# Mutations in a minibinder against a bacterial ArsR-type protein

An aspartate near the target's N terminus is contacted by lysine, valine and histidine side chains of the starting design, a 90-residue helical minibinder. The target is a bacterial HTH ArsR-type domain-containing protein. All structures and binding outcomes here are computed, and none is measured.

Target sequence: MEDLDDVAAAIADPVRREILEVLRDRPLAARRIAERFPISRPAVSRHLRVLRECGLVHDTLTGRERLYRLDRAPFGELRAWLDRFAEPEPARQAETDDWGRRFDALETEVHRTRRDRHRGGTVPHRQEDTA

Starting binder: PSDEENLELMKKYILEMREMAEKQSGPDAEYALAQTAKLLKELAELKANPEKKQEIGERMRKRAIVHLSDFYPEVADKFVEAADQLLANN

Computed backbone of the complex, before any changes:
């Protein structure tokens, strides 16, 4: 079981990356998330399940509404790994590392990764209505 | 359904996903083939170690959701359903 592999697989899909962007600002119910995308509600639920299983999203029942919230903790291993590729600098790799320093370095890398056309190549069938 | 019945369903759906991946080409197909191969190894490990049913079954379930559901959502959902039944039996 690999947190890095799970997180990488989860964010390889452009819809899931946009869901994370939307949840960065505030928690939202699934119907609010679905309003932002031209996909079915079952497809949104499947995306949220993938994000939940790798820990990037958690849900809480608030009143009669289930709210989904971003949890940044699983990004930790990915951020550390990306830091090693940002510059060919052995000193950063040799420091086994405190999260805070690597977090600051990763903000730029996450932005660049978001613009990567590394989309849906891992999703042969993204039918919103198949759920 | 019994544990044996659920394991046979899980095997069936792994093989279906493998067959679908074998009809495709490219890095997505190679990735899906690697993931189904890992599921077959995990299934064999589970059958050889029934006392680890919860641990191995959860690992297989997560693999299907995180690594295969984007490729074959309908078959992966059926696999996950069988895995859920397996894990619910005492």
């Amino acid at each position: 079981m690999e947190d890095l592999d799970d997180v990488a697989a989860a964010i390889a899909d452009p819809v899931r990356r946009e869901i994370l962007e939307v949840l960065r600002d505030r928690p939202l119910a699934a119907r609010r998330i679905a309003e932002r995308f031209p996909i079915s509600r079952p497809a949104v639920s499947r995306h949220l399940r993938v994000l939940r299983e790798c820990g990037l999203v958690h849900d809480t029942l608030t009143g009669r509404e289930r709210l989904y919230r971003l949890d940044r903790a699983p990004f930790g291993e990915l951020r550390a790994w990306l830091d090693r590729f940002a510059e060919p600098e052995p000193a950063r790799q040799a420091e086994t590392d405190d999260w805070g320093r690597r977090f600051d370095a990763l903000e730029t890398e996450v932005h660049r990764t978001r613009r990567d056309r590394h989309r849906g190549g891992t999703v042969p069938h993204r039918q919103e209505d198949t759920a | 359904p019994s544990d044996e019945e659920n394991l046979e369903l899980m095997k069936k759906y792994i093989l279906e996903m493998r067959e679908m991946a074998e009809k495709q080409s490219g890095p997505d197909a190679e990735y899906a083939l690697a993931q189904t191969a890992k599921l077959l190894k995990e299934l064999a490990e589970l059958k050889a170690n029934p006392e680890k049913k919860q641990e191995i079954g959860e690992r297989m379930r997560k693999r299907a959701i995180v690594h295969l559901s984007d490729f074959y959502p309908e078959v992966a959902d059926k696999f996950v359903e069988a895995a859920d039944q397996l894990l619910a039996n005492n």

That aspartate is Asp6. Binder helix 3 also reaches target Asp5, Arg16, Arg49, Val50 and Glu53, while helix 4 meets Arg46 and Arg49. Each mutant is made from, and compared with, the best binder so far, called the baseline.

## His67 to Tyr

Binder His67, on helix 3, rests against target Asp5 and hydrogen-bonds to Asp6. On mutation to Tyr, predicted binding suffers. No reliable pose emerges, so a poor fit of the larger ring is only a conjecture. His67 stays.

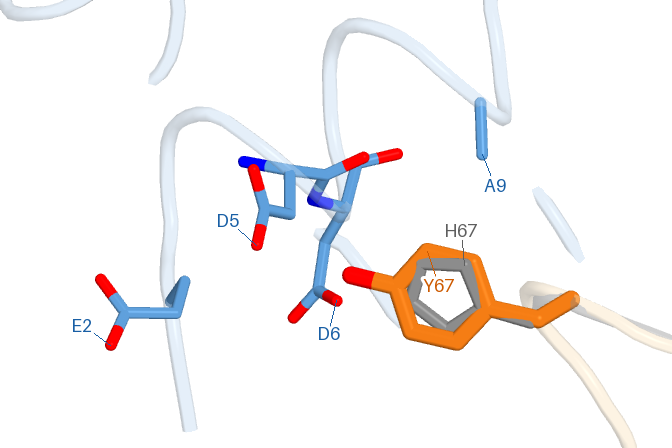
His67 to Tyr, overlaid on the earlier pose near target Asp5 and Asp6, with the old side chain gray, the new one orange and target residues blue. These views use one predicted model apiece and draw its polar contacts as dashes; the description keeps to bonds found in a majority of the models.

## Glu74 to Ser

Binder Glu74, on helix 4, has no stable target contact. Against the baseline, the Ser mutant is predicted to bind far better, and it is adopted. Ser74 also lacks a partner, but the pose shifts and binder Val66 gains contact with target Cys54, suggesting an indirect benefit.

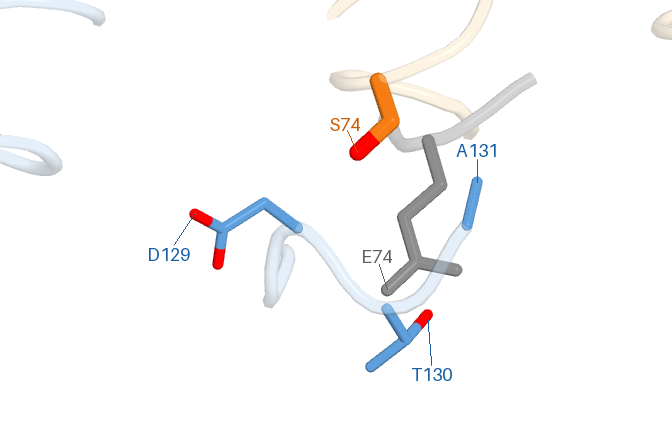
Glu74 to Ser, with target Asp129, Thr130 and Ala131.

## Glu8 to Arg, Met20 to Lys and Ser74 to Glu

Binder Glu8 and Met20 (helix 1) and Ser74 (helix 4) all lack lasting target contacts. With Arg, Lys and Glu in their places, the computed outlook is strongly negative. The mutant cannot be placed confidently and is discarded. Undoing the previous mutation may contribute, but the three effects are not separable.

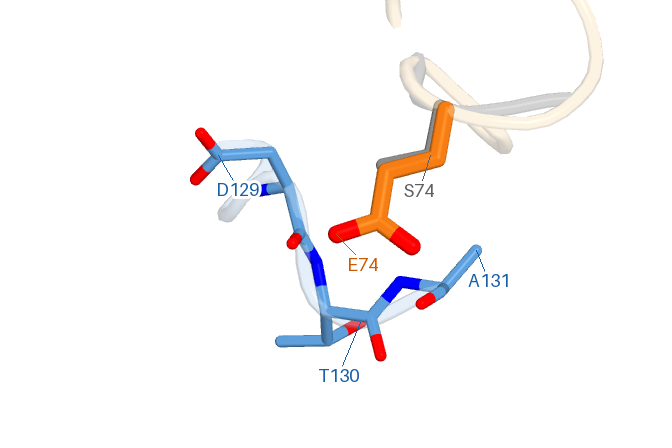
Ser74 to Glu, overlaid on the earlier pose, with target Asp129, Thr130 and Ala131.

## Val66 to Ile

Binder Val66, on helix 3, lies against target Asp6, Glu53 and Cys54. With Ile, modelled binding improves, giving a new baseline. Ile66 keeps those partners in a shifted pose, while binder Lys62 loses its packing against Asp6 but retains their salt bridge. The extra carbon probably fills the space more fully.

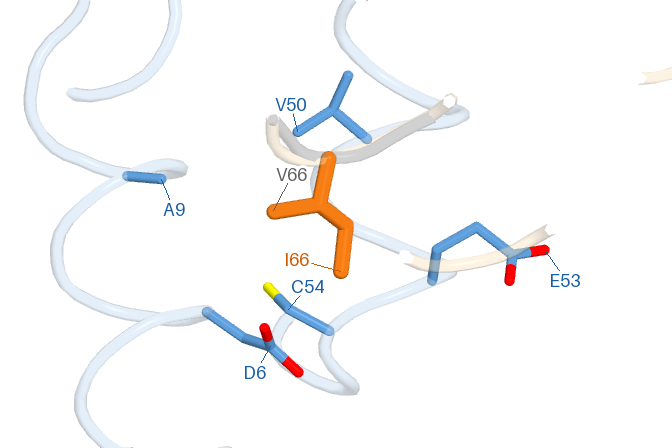
Val66 to Ile, with target Asp6, Glu53 and Cys54.

## His67 to Tyr in the Ile66 background

Binder His67 still touches target Asp5 and hydrogen-bonds to Asp6. The Tyr mutant is predicted to be affinity-lowering and is dropped. In a shifted pose, Tyr67 hydrogen-bonds to Asp6, including its backbone, and contacts target Ala9 instead of Asp5. The added bond apparently does not compensate for accommodating the larger ring.

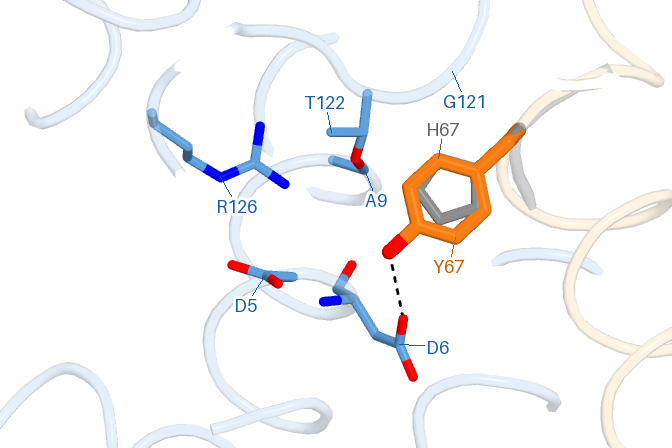
His67 to Tyr near target Asp5, Asp6 and Ala9, with the old binder overlaid on the new pose.

## Glu8 to Lys, Pro27 to Ser and Ile66 to Val

Binder Glu8 (helix 1) and Pro27 (helix 2) have no regular target partners, whereas Ile66 meets target Asp6, Glu53 and Cys54. Relative to the baseline, mutation to Lys, Ser and Val makes a much poorer predicted binder, which is rejected. Its pose is uncertain. Losing Ile66 plausibly contributes, although no mutation is isolated here.

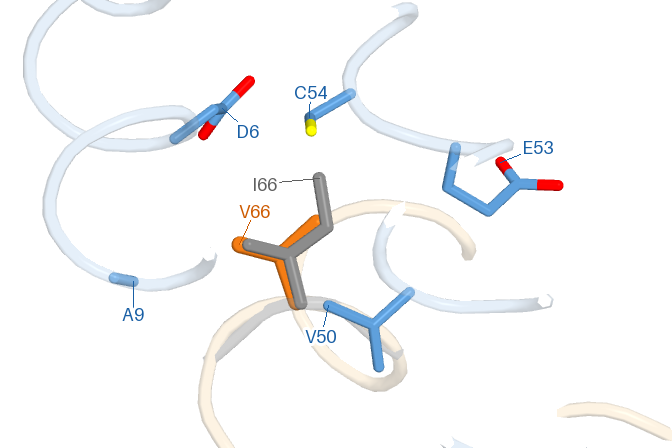
Ile66 to Val, overlaid on the earlier pose, with target Asp6, Glu53 and Cys54.

## Ser74 to Glu

Binder Ser74 makes no persistent target contact. On its return to Glu, predicted binding is essentially unaffected, and the baseline stands. The pose shifts, but Glu74 finds no partner. The earlier advantage of Ser therefore seems to depend on the background, fading once Ile66 is present.

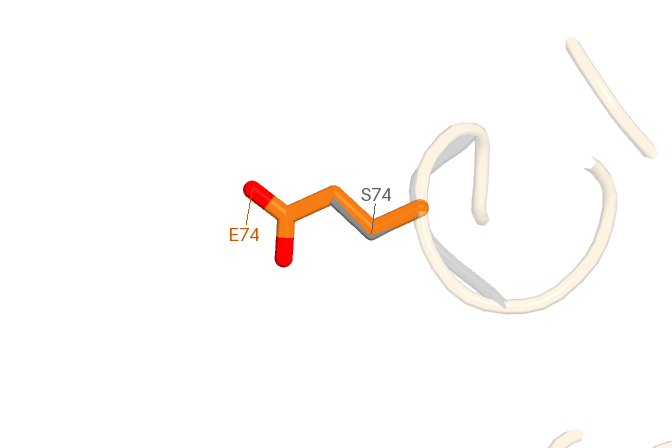
Ser74 to Glu, with the old binder overlaid on the new pose and no target residue nearby.

## Lys62 to Met

Binder Lys62, on helix 3, forms a salt bridge with target Asp6. Compared with the baseline, the Met mutant has far worse computed binding, so Lys62 stays. No dependable pose is found. Met is similarly long but uncharged, which suggests that the positive charge matters.

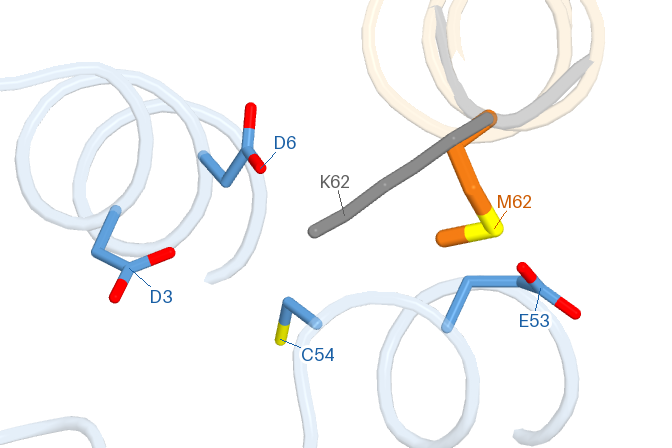
Lys62 to Met, overlaid on the earlier pose, with target Asp3, Asp6 and Glu53.

## Asp28 to Asn

Binder Asp28, on helix 2, has no stable target partner. For Asn, the predicted outlook is roughly neutral, leaving the baseline unchanged. In a shifted pose, Asn28 grazes target Arg117 and His118, probably too lightly to matter.

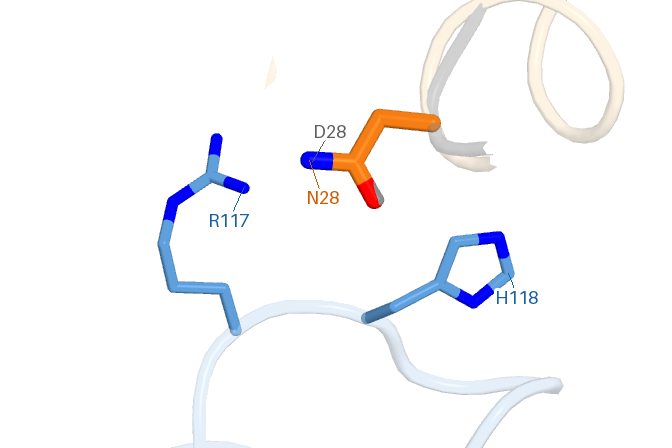
Asp28 to Asn near target Arg117 and His118, with the old binder overlaid on the new pose.

## Leu86 to Phe

Binder Leu86, on helix 4, makes no lasting target contact. With Phe, modelled binding holds about steady, and the mutation is not retained. Although the pose moves, the aromatic ring gains no target partner.

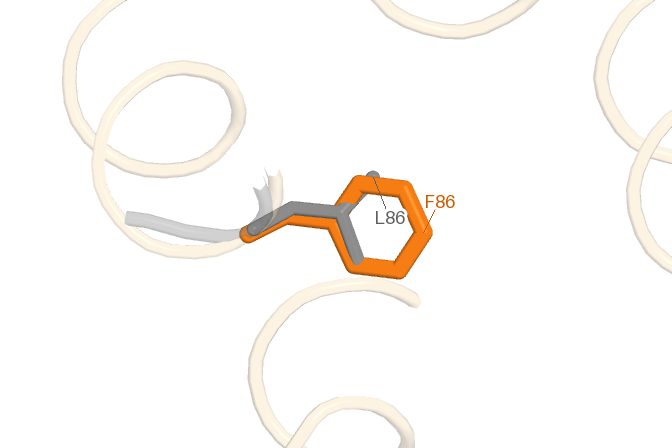
Leu86 to Phe, with the old binder overlaid on the new pose and no target residue nearby.

## Asp28 to Asn, Glu58 to Lys and Ser74 to Glu

Binder Asp28, Glu58 and Ser74, on helices 2, 3 and 4, do not consistently touch the target. The mutant carrying Asn, Lys and Glu is predicted to be affinity-enhancing and becomes the baseline. Glu74 brushes target Arg46, and binder Asp77 gains a salt bridge to that arginine, which may explain the gain. Asn28 and Lys58 have no partners. Asn28 and Glu74 are each about neutral alone, but Lys58 is never tested singly, so credit belongs to the combination.

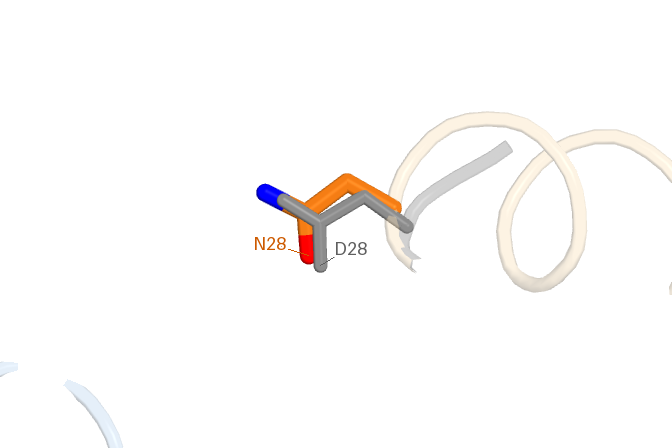
Asp28 to Asn, with no target residue close enough to draw.

## Asp70 to Ser

Binder Asp70, on helix 3, forms a salt bridge with target Arg16 while lying near the like-charged Asp13. Relative to the baseline, Ser makes a poorer predicted binder and is rejected. Ser70 hydrogen-bonds to Arg16. Losing the ion pair seems to outweigh any relief of repulsion from Asp13.

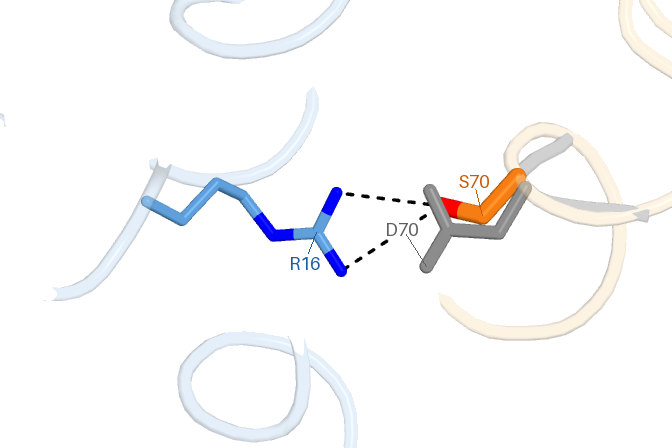
Asp70 to Ser near target Arg16, with the old binder overlaid on the new pose.

## Ile65 to Met

Binder Ile65, on helix 3, nestles against target Arg49, Val50 and Glu53. On mutation to Met, predicted binding suffers greatly, so Ile65 stays. Met65 touches the same residues, leaving the loss unexplained by contacts. A flexible chain may fit less snugly than a branched one.

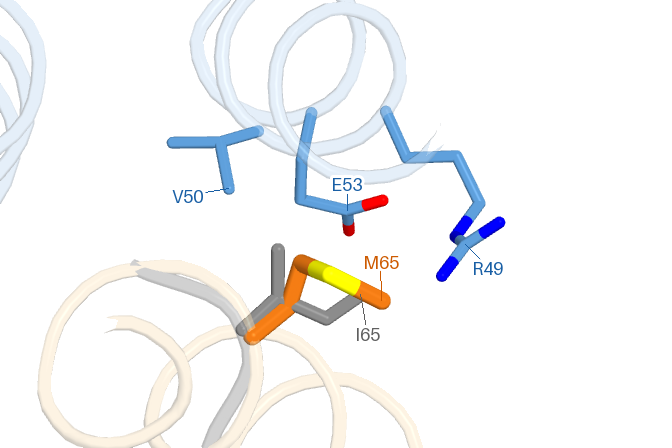
Ile65 to Met near target Arg49, Val50 and Glu53, with the old binder overlaid on the new pose.

## Ile66 to Leu

Binder Ile66 sits among target Asp6, Glu53 and Cys54. Against the baseline, the Leu mutant is computed to bind worse and is set aside. Leu66 keeps these contacts and adds target Val50. Because the two side chains are isomers, the position of the branch probably matters more than the added neighbour.

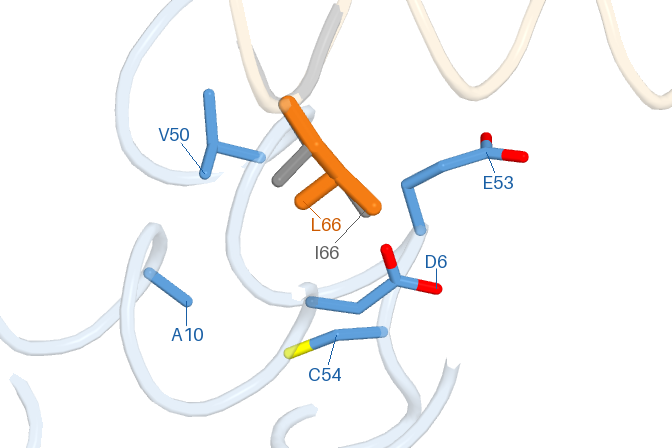
Ile66 to Leu near target Asp6, Val50, Glu53 and Cys54, with the old binder overlaid on the new pose.

## Lys62 to Glu

Binder Lys62 pairs with target Asp6. For Glu, the computed outlook is strongly negative, and the baseline stands. The pose is unresolved, but an acid would presumably repel Asp6. Together with the Met mutant, this points to a need for positive charge.

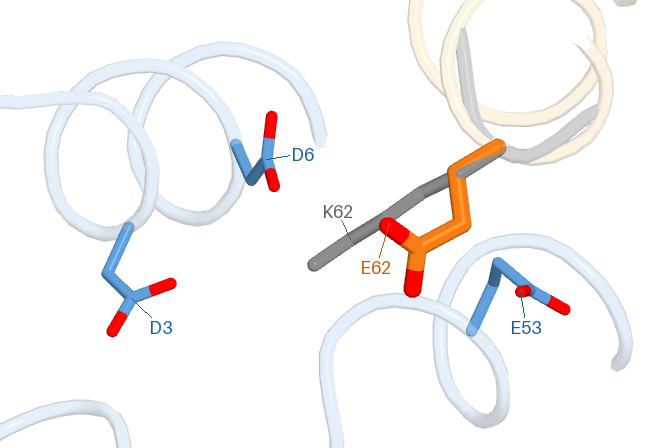
Lys62 to Glu, overlaid on the earlier pose, with target Asp3, Asp6 and Glu53.

## Ile66 to Thr

Binder Ile66 spans target Asp6, Glu53 and Cys54. With Thr, predicted binding weakens sharply, and the mutant is dropped. Thr66 retains only Asp6, against which binder Lys62 also packs again. Thr branches like Ile but is probably too small and polar for this spot.

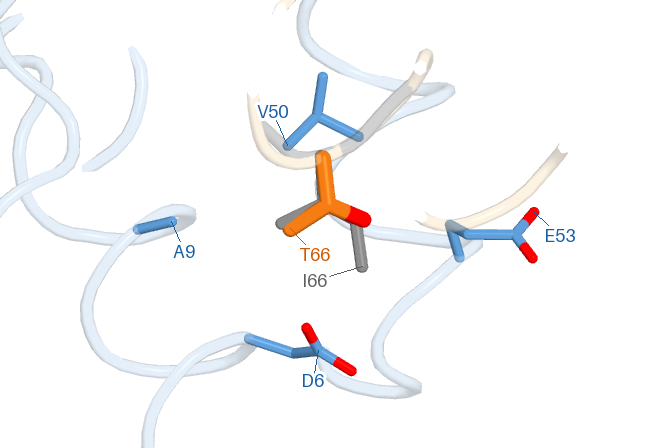
Ile66 to Thr near target Asp6, Val50 and Glu53, with the old binder overlaid on the new pose.

## Ile66 to Trp

Here Trp replaces binder Ile66, the neighbour of target Asp6, Glu53 and Cys54. The mutant is predicted to be strongly affinity-lowering and is not kept. No trustworthy pose results, plausibly because the indole ring is too bulky.

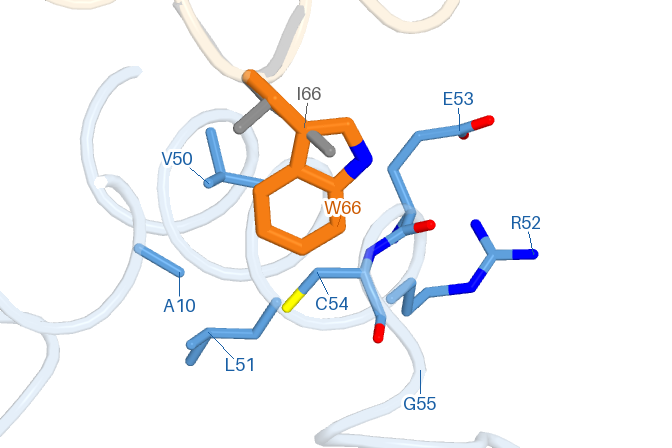
Ile66 to Trp, overlaid on the earlier pose, with target Val50, Glu53 and Cys54.

## Asp70 to Gly

Binder Asp70 pairs with target Arg16 beside Asp13. Relative to the baseline, Gly makes a much poorer predicted binder and is rejected. Gly70 has no stable target contact, and binder Pro73 loses its contact with target Arg46. Beyond removing the salt bridge, Gly may loosen the helix, which would fit its larger penalty than Ser.

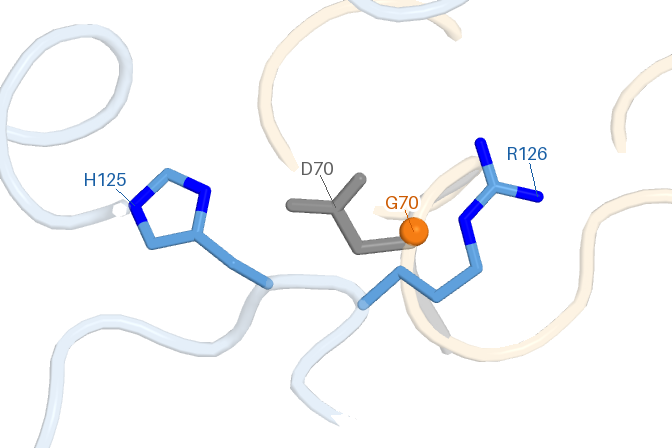
Asp70 to Gly near target His125 and Arg126, with the old binder overlaid on the new pose.

## Final design and target preferences

The best design overall: PSDEENLELMKKYILEMREMAEKQSGPNAEYALAQTAKLLKELAELKANPEKKQEIGKRMRKRAIIHLSDFYPEVADKFVEAADQLLANN

It carries Asp28 to Asn, Glu58 to Lys and Val66 to Ile, with position 74 back at its original Glu. Its interface is confidently modelled, and its predicted binding is far better than that of the starting design.

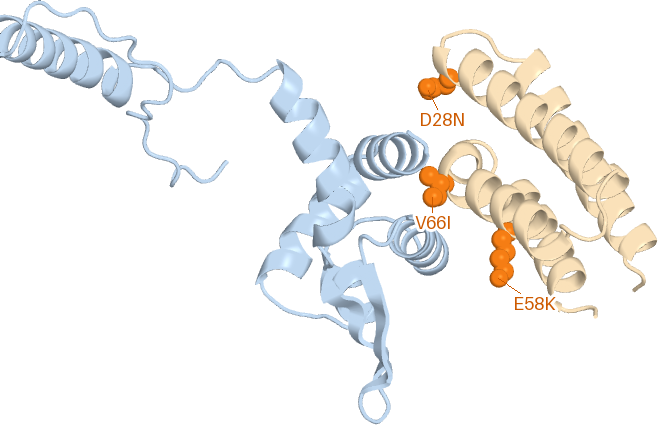
The final complex, with the target pale blue, the binder pale orange and side chains that differ from the start as orange spheres.

The predictions favor a compact hydrophobic centre on binder helix 3, with Ile65 against target Arg49, Val50 and Glu53, and Ile66 against Asp6, Glu53 and Cys54. Around it they favor complementary polar groups: positive Lys62 and hydrogen-bonding His67 at target Asp6, and negative Asp70 at target Arg16. The modelled interface also pairs binder Arg61 with target Glu53, Pro73 with Arg46, and Asp77 with Arg46 and Arg49, although these binder positions are never mutated.

Outside this patch, binder positions 28 and 86 tolerate the substitutions tried, and the preference at 74 depends on context. Within it, the predictions favor avoiding a neutralized or reversed charge at 62, Met at 65, Tyr at 67, loss of the carboxylate at 70, and side chains at 66 that are smaller, more polar, much bulkier or differently branched than Ile.